The target is a Transposase InsH N-terminal domain-containing protein from Bacteroidota.

Target sequence: MQGKKKYEEKLFTSIQLSRRVPANNFYRKLKRNIDFDFIYKLTESLYGKSGKESLDPVVFFKLCLIRKRENISSDRKLISICRIRLDLLYFLGYNLDEKLPAPSTISHTRRNFPKELYQAICNRIEESIQETTLK

Starting minibinder: MSKEEVKEKIEKAFEKAAELADEEDDEVIVEYAKLLYIMLSMVEDGDYEGLEEVKSRVEKIKDPELKEILEEIVEAIEELQ

Predicted complex (target, then binder):
């Protein structure tokens, strides 16, 4: 079964990330303009073997994108940065206080991902970004 | 204090986080940085919805030096209104 992140808005806080990340922020524009749901279709066969939850593949590829674009050297550093950057939390679909995946979960997922599929998904994401940011 | 002076105060407070940020699991430093980011966003937008929750979270900061810095910024923001 594919592990999908449950996207729930916290109802007991008055601080909403959608109010704190400006409309011209790069990651807000990506969230608005790119449909990452194609990743679920492309990866659904990978996650059907086990009853255990796995890292949401959309979250995983968004983290890989962030790591590349921000020139971050490790998954440990990636999570440290995402914990405090509200635009990255918003982009990943995490609430202000929600725990991010452990760095080891990200590393394990990357290590076990089929290389050709990984590259195809990354390439499609980059093409979508280029189409969105062209003027 | 002007909007720009409050923004400078917040930016200097981020320098304090950089001085202390060498541990990835220091929840106090993470909370401190989150609150600074939120308050900077409020000042930049002139949109202070959520400030009462910021104040509540500042009260829970266990590091007295970091708490005092955050309290001074909240006070400065309240004077902008």
């Amino acid at each position: 079964m594919q592990g999908k992140k449950k996207y729930e808005e916290k109802l007991f806080t008055s601080i909403q990330l959608s109010r704190r990340v400006p409309a011209n922020n790069f990651y807000r524009k990506l969230k608005r303009n790119i449909d990452f749901d194609f990743i679920y279709k492309l990866t659904e066969s990978l996650y059907g073997k086990s009853g255990k939850e796995s890292l949401d593949p959309v979250v995983f590829f968004k983290l890989c994108l962030i790591r590349k674009r921000e020139n971050i050297s490790s998954d440990r550093k990636l999570i440290s940065i995402c914990r405090i950057r509200l635009d990255l939390l918003y982009f990943l679909g995490y609430n202000l206080d929600e725990k991010l995946p452990a760095p080891s979960t990200i590393s394990h997922t990357r290590r076990n991902f089929p290389k050709e599929l990984y590259q195809a998904i990354c390439n499609r994401i980059e093409e979508s970004i280029q189409e969105t940011t062209l003027k | 204090m002007s909007k720009e002076e409050v923004k400078e105060k917040i930016e200097k407070a981020f320098e304090k986080a950089a001085e202390l940020a060498d541990e990835e699991d220091d929840e106090v430093i993470v909370e401190y940085a989150k609150l600074l980011y939120i308050m900077l966003s409020m000042v930049e937008d002139g949109d202070y919805e959520g400030l009462e929750e910021v104040k509540s979270r500042v009260e829970k900061i266990k590091d007295p030096e970091l708490k005092e810095i955050l309290e001074e910024i909240v006070e400065a923001i309240e004077e902008l209104q």

All structures and binding outcomes here are computed predictions, not measurements.

The first mutant, I38L, is predicted to be severely damaging. In the starting binder, I38 sits on helix 2 against the target's hydrophobic I15, L86 and L96. With leucine there, no reliable complex emerges. The two side chains differ only in branching, which suggests that shape matters in this setting.

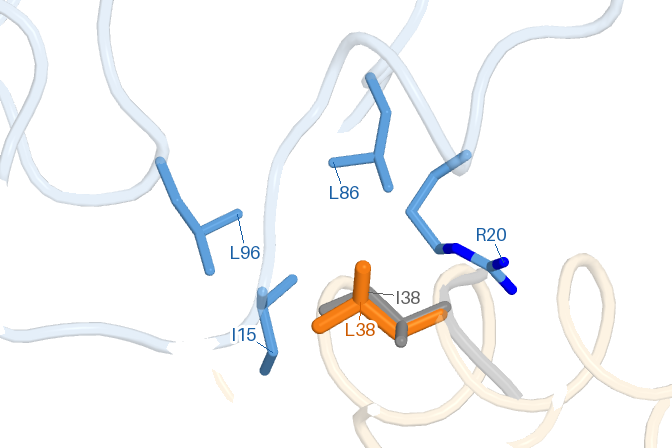
I38L overlaid on the starting pose, with the old side chain gray, the new one orange, and target I15, R20, L86 and L96 blue. The close-ups each come from a single predicted structure, whose polar contacts are dashed; some don't hold up in repeat predictions, and the text doesn't count them.

Combining K34Y, E49Y and E53I is also predicted to be very damaging, leaving the binder's placement uncertain. Binder K34 originally rests on target I84 and hydrogen-bonds to the L96 backbone, loop residue E49 pairs with target R19, and E53 on helix 3 hydrogen-bonds to target T13 and S14. Losing these polar contacts is a plausible cause, though no single replacement can be blamed.

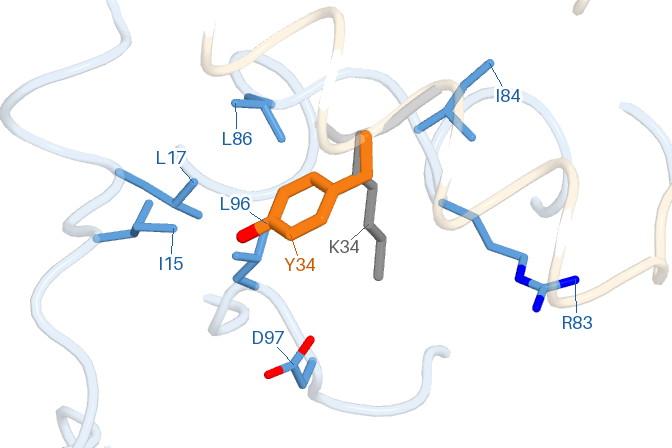
K34Y overlaid on the starting pose, near target I84, L96 and D97.

I38V is predicted to be advantageous and becomes the current lead. Valine keeps the contacts with target I15 and L86 but gives up L96, which binder K34 now leans against. Binder S41 adds a hydrogen bond to target R20, and binder D45 gains a salt bridge to it. The smaller side chain may let the helix settle differently.

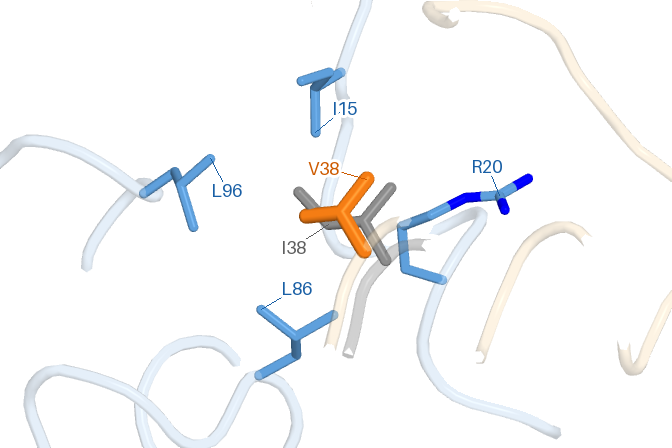
I38V among target I15, R20, L86 and L96.

Added to that lead, M42A comes out as strongly damaging in the prediction. M42, on helix 2, only grazes target R20, yet the alanine mutant has no dependable binding mode. So light a contact does not explain the loss.

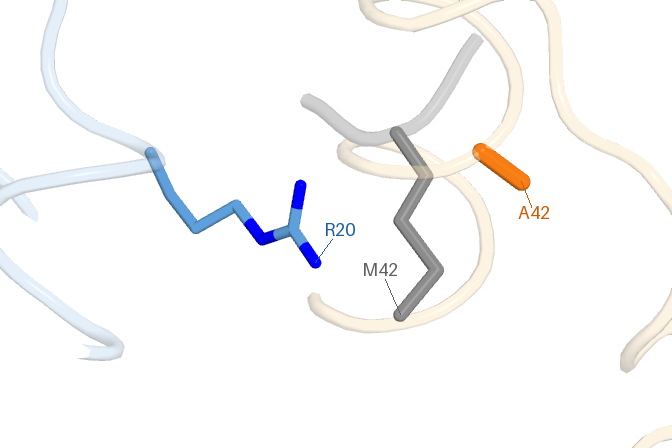
M42A beside target R20.

The mutant carrying S41G, D45L and E49K is predicted to be highly damaging. In the current lead, S41 and D45 hold target R20 while E49 pairs with target R19. The replacements strip away those polar partners and put a positive charge near the arginines, and glycine may also loosen helix 2. Any of these could account for the uncertain docking.

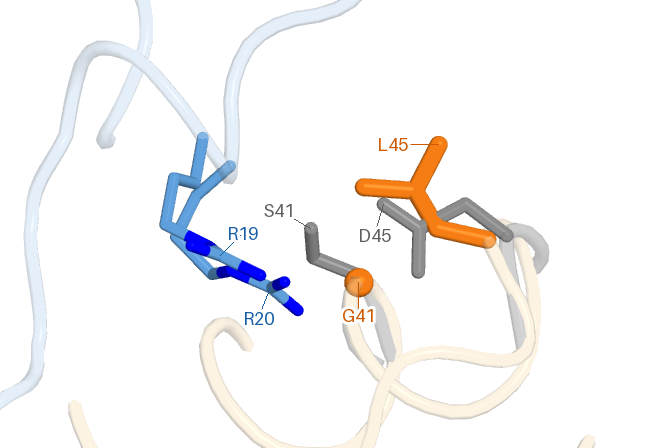
S41G and D45L overlaid on the lead's pose, with target R19 and R20.

For E27F, the prediction is again very damaging. Binder E27, on helix 2, forms a salt bridge with target R83 that phenylalanine cannot supply. The mutant finds no convincing fit, suggesting that this charge pair helps anchor the helix.

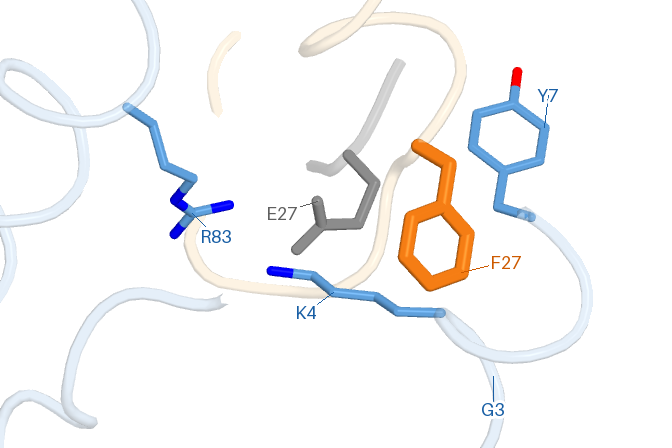
E27F with target G3, K4, Y7 and R83.

R57K is predicted to be severely damaging. Binder R57 reaches from helix 3 to pair with target D97, and with lysine the complex becomes poorly defined. Since the charge is unchanged, arginine's reach or its broad hydrogen-bonding group may be what counts.

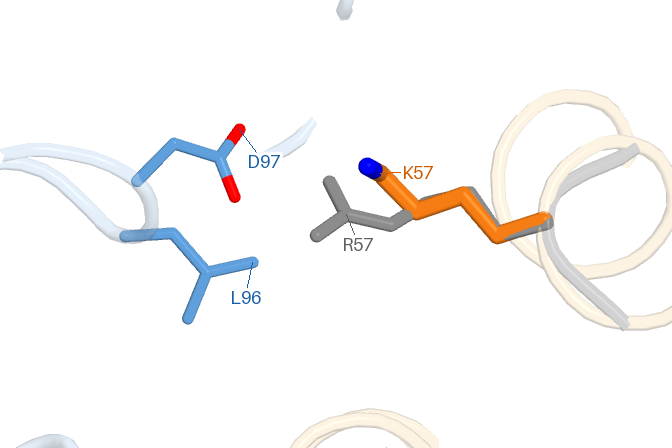
R57K overlaid on the lead's pose, near target L96 and D97.

Next is M42V, whose computed effect is strongly damaging. As with alanine, shortening the methionine that brushes target R20 leaves no trustworthy arrangement. Both results hint at a need for length or bulk, although the contacts alone do not establish why.

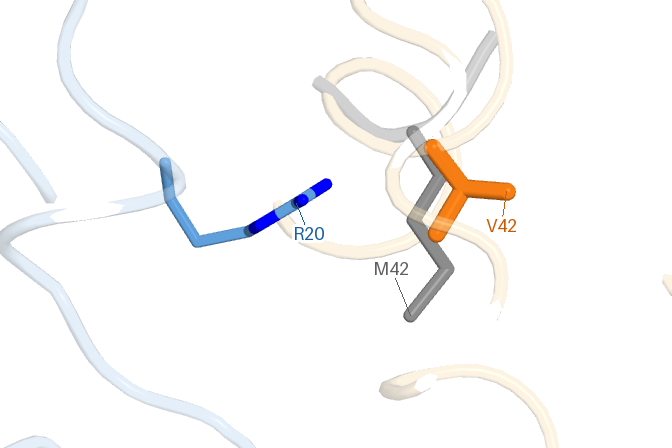
M42V overlaid on the lead's pose, beside target R20.

Together, E24H, E49L and E53W are predicted to be very damaging. Binder loop residue E24 has no consistent partner in the current lead, but E49 pairs with target R19, and E53 hydrogen-bonds to target T13 and S14. Removing E53 should relieve its repulsion with target D97, yet the binder cannot be placed reliably. Both mutants that make E49 and E53 more hydrophobic fare badly, though neither isolates a position.

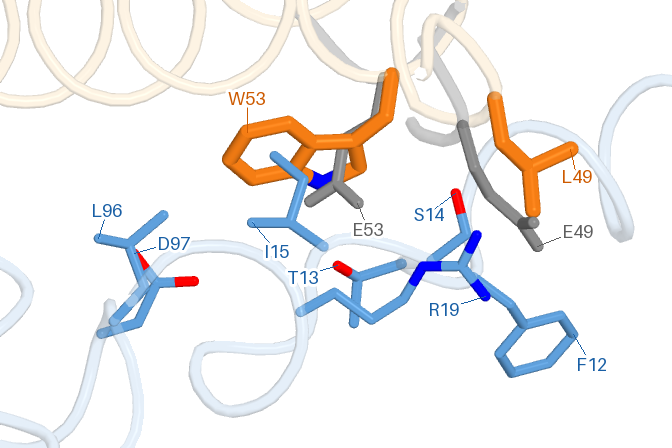
E53W and E49L overlaid on the lead's pose, near target T13, S14, I15, R19 and D97.

A highly damaging prediction also follows E27D, M42E and G50W. Aspartate shortens the reach toward target R83, glutamate puts a charge where methionine skims target R20, and tryptophan fills a binder loop position that lies just against target S14 and I15. Crowding is one possible cause, but without a well-defined complex or separate mutants it remains a guess.

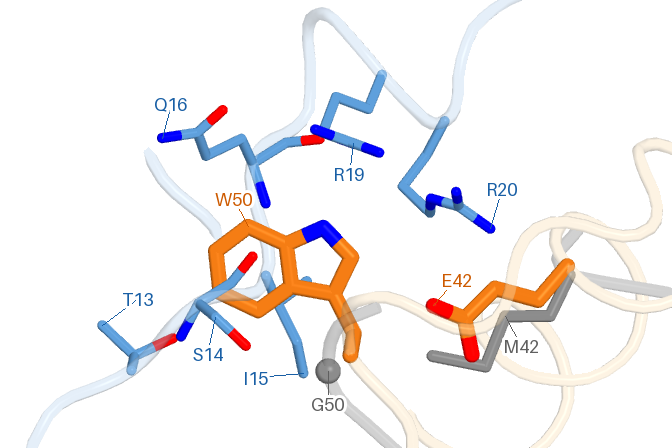
G50W and M42E overlaid on the lead's pose, near target S14, I15, R19 and R20.

The combination of V38L, M42F and D45S is predicted to be strongly advantageous, and all three carry forward as the current lead. Binder L38 contacts target I15 and L86 and also reaches R20. Binder F42 lies against that arginine, which methionine only grazed. In exchange, S45 gives up the salt bridge to target R20, and binder K34 loses its packing against target L96.

An aromatic ring suits arginine's flat, positively charged end, so better packing around target R20 is a reasonable explanation, though the credit cannot be divided. Leucine at 38 is very damaging in the starting design, so its predicted value evidently depends on its neighbours.

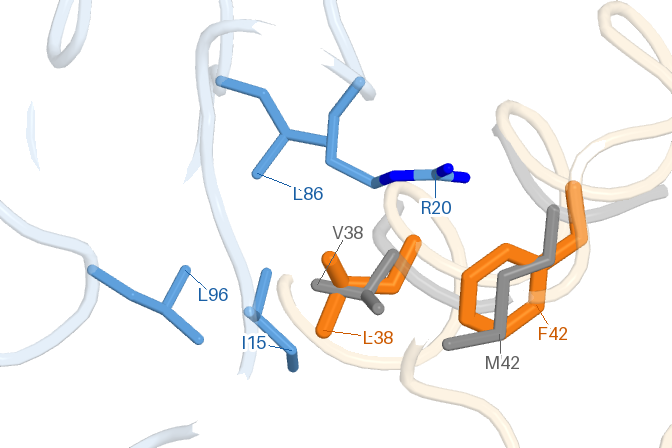
V38L and M42F with target I15, R20, L86 and L96.

On this new background, F14I, A21M and F42V are predicted to be severely damaging. Neither binder F14 on helix 1 nor A21 in the following loop steadily touches the target, although changing them could disturb the fold. Valine removes the ring lying on target R20, which may also contribute to the loss of a clear binding mode.

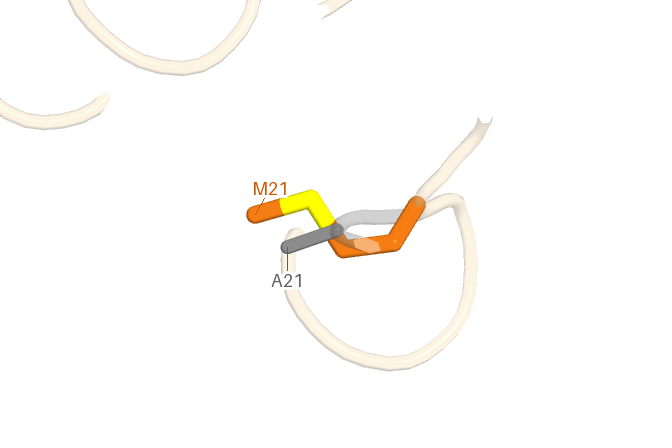
A21M overlaid on the lead's pose, with no target residue close enough to draw.

With K34I, S41Q and F42W, the modelled result is very damaging. The lead's K34 touches target I84, hydrogen-bonds to the L96 backbone and pairs with D97, and isoleucine could keep only the first of those roles. Glutamine and tryptophan both add bulk where binder S41 and F42 meet target R20. Lost polar contacts or crowding could each leave the docking unresolved.

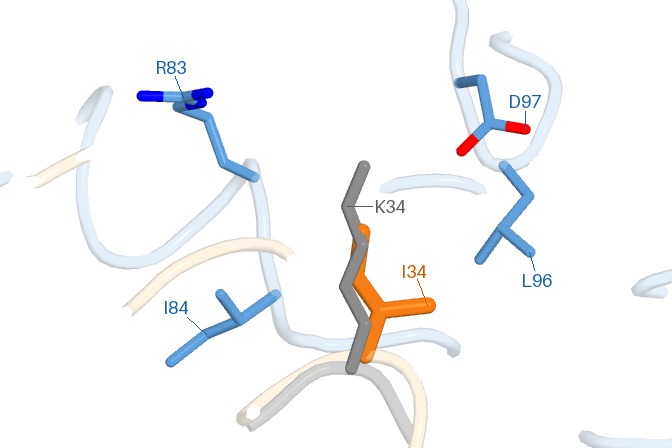
K34I overlaid on the lead's pose, with target R83, I84, L96 and D97.

L38I, F42M and D63S are jointly predicted to be highly damaging, with no credible placement. The first two restore the starting residues, presumably undoing the close packing around target R20. Binder loop residue D63 has no lasting target contact, but an indirect effect cannot be excluded.

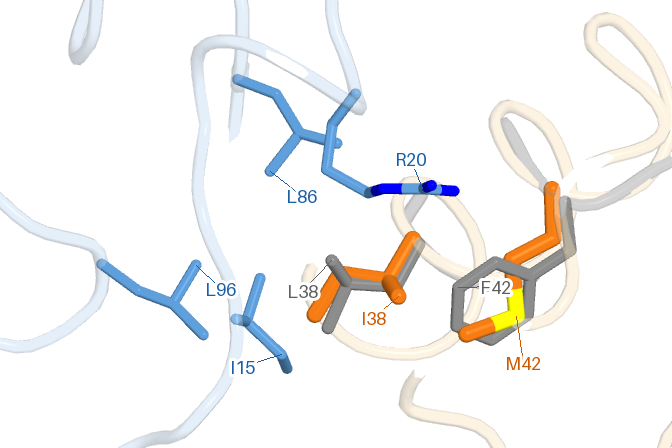
L38I and F42M overlaid on the lead's pose, with target I15, R20, L86 and L96.

By itself, G50H is predicted to be strongly damaging. Binder G50 lightly touches target S14 and I15, and histidine leaves the complex in doubt. The loop may need glycine's small size or backbone freedom, which would also fit the earlier mutant containing G50W.

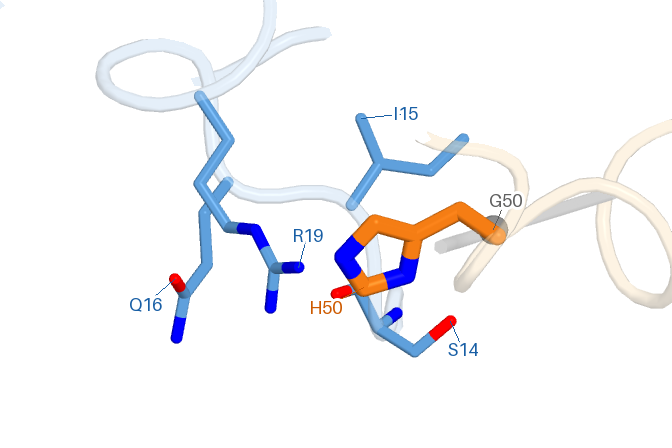
G50H overlaid on the lead's pose, near target S14, I15, Q16 and R19.

The prediction for E27Y, K34R and D47K is severely damaging. Tyrosine removes the salt bridge to target R83, while arginine changes the shape of the side chain meeting target I84, L96 and D97. Lysine reverses the charge of binder loop residue D47, which pairs with both R19 and R20 of the target. Lost charge pairing probably contributes to the uncertain fit, and K34R cannot be judged separately.

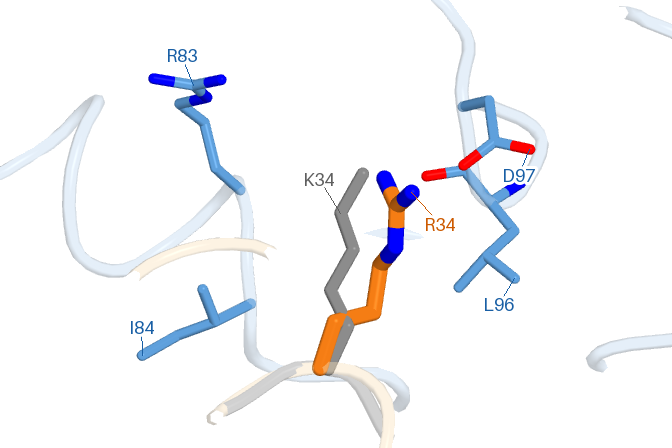
K34R overlaid on the lead's pose, with target R83, I84, L96 and D97.

The best design overall is the V38L, M42F and D45S mutant, which differs from the start by I38L, M42F and D45S. That set is predicted to be strongly advantageous over the starting binder, and its interface is modelled with confidence.

Final sequence: MSKEEVKEKIEKAFEKAAELADEEDDEVIVEYAKLLYLMLSFVESGDYEGLEEVKSRVEKIKDPELKEILEEIVEAIEELQ

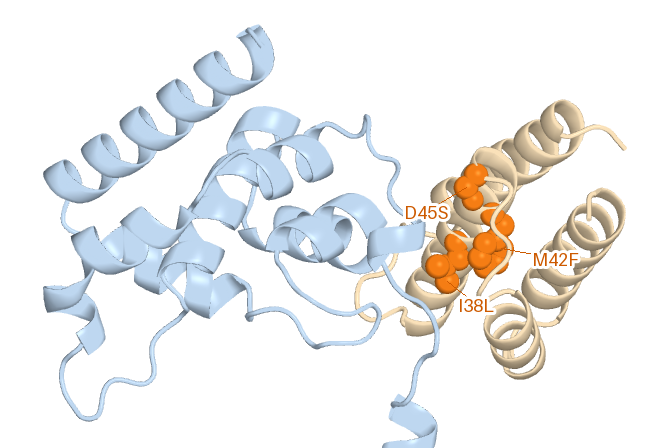
The whole final complex, with the target pale blue, the binder pale orange and side chains that differ from the start as orange spheres.

For this target, the predictions favor a helix with a hydrophobic face bordered by specific polar contacts. Binder V30, A33, Y37 and L38 cover the patch formed by target I15, I84 and L86, although the first three are never varied. Target R20 is a focal point, met by binder L38 and F42, hydrogen bonds from the small S41, and the acidic D47. Leucine at 38 is favored in company with F42 and S45, and in that combination an acid at 45 is not required.

Around this centre, the predictions favor keeping binder E27 for target R83, E49 against target R19, E53 for target T13 and S14, and K34 and R57 for target D97. Of these, only E27 and R57 are tested singly. They disfavor alanine or valine at 42, bulk at 50, and probably positive or hydrophobic replacements of the acids at 27, 47, 49 and 53. Even conservative swaps such as R57K or I38L need to be judged in their own surroundings.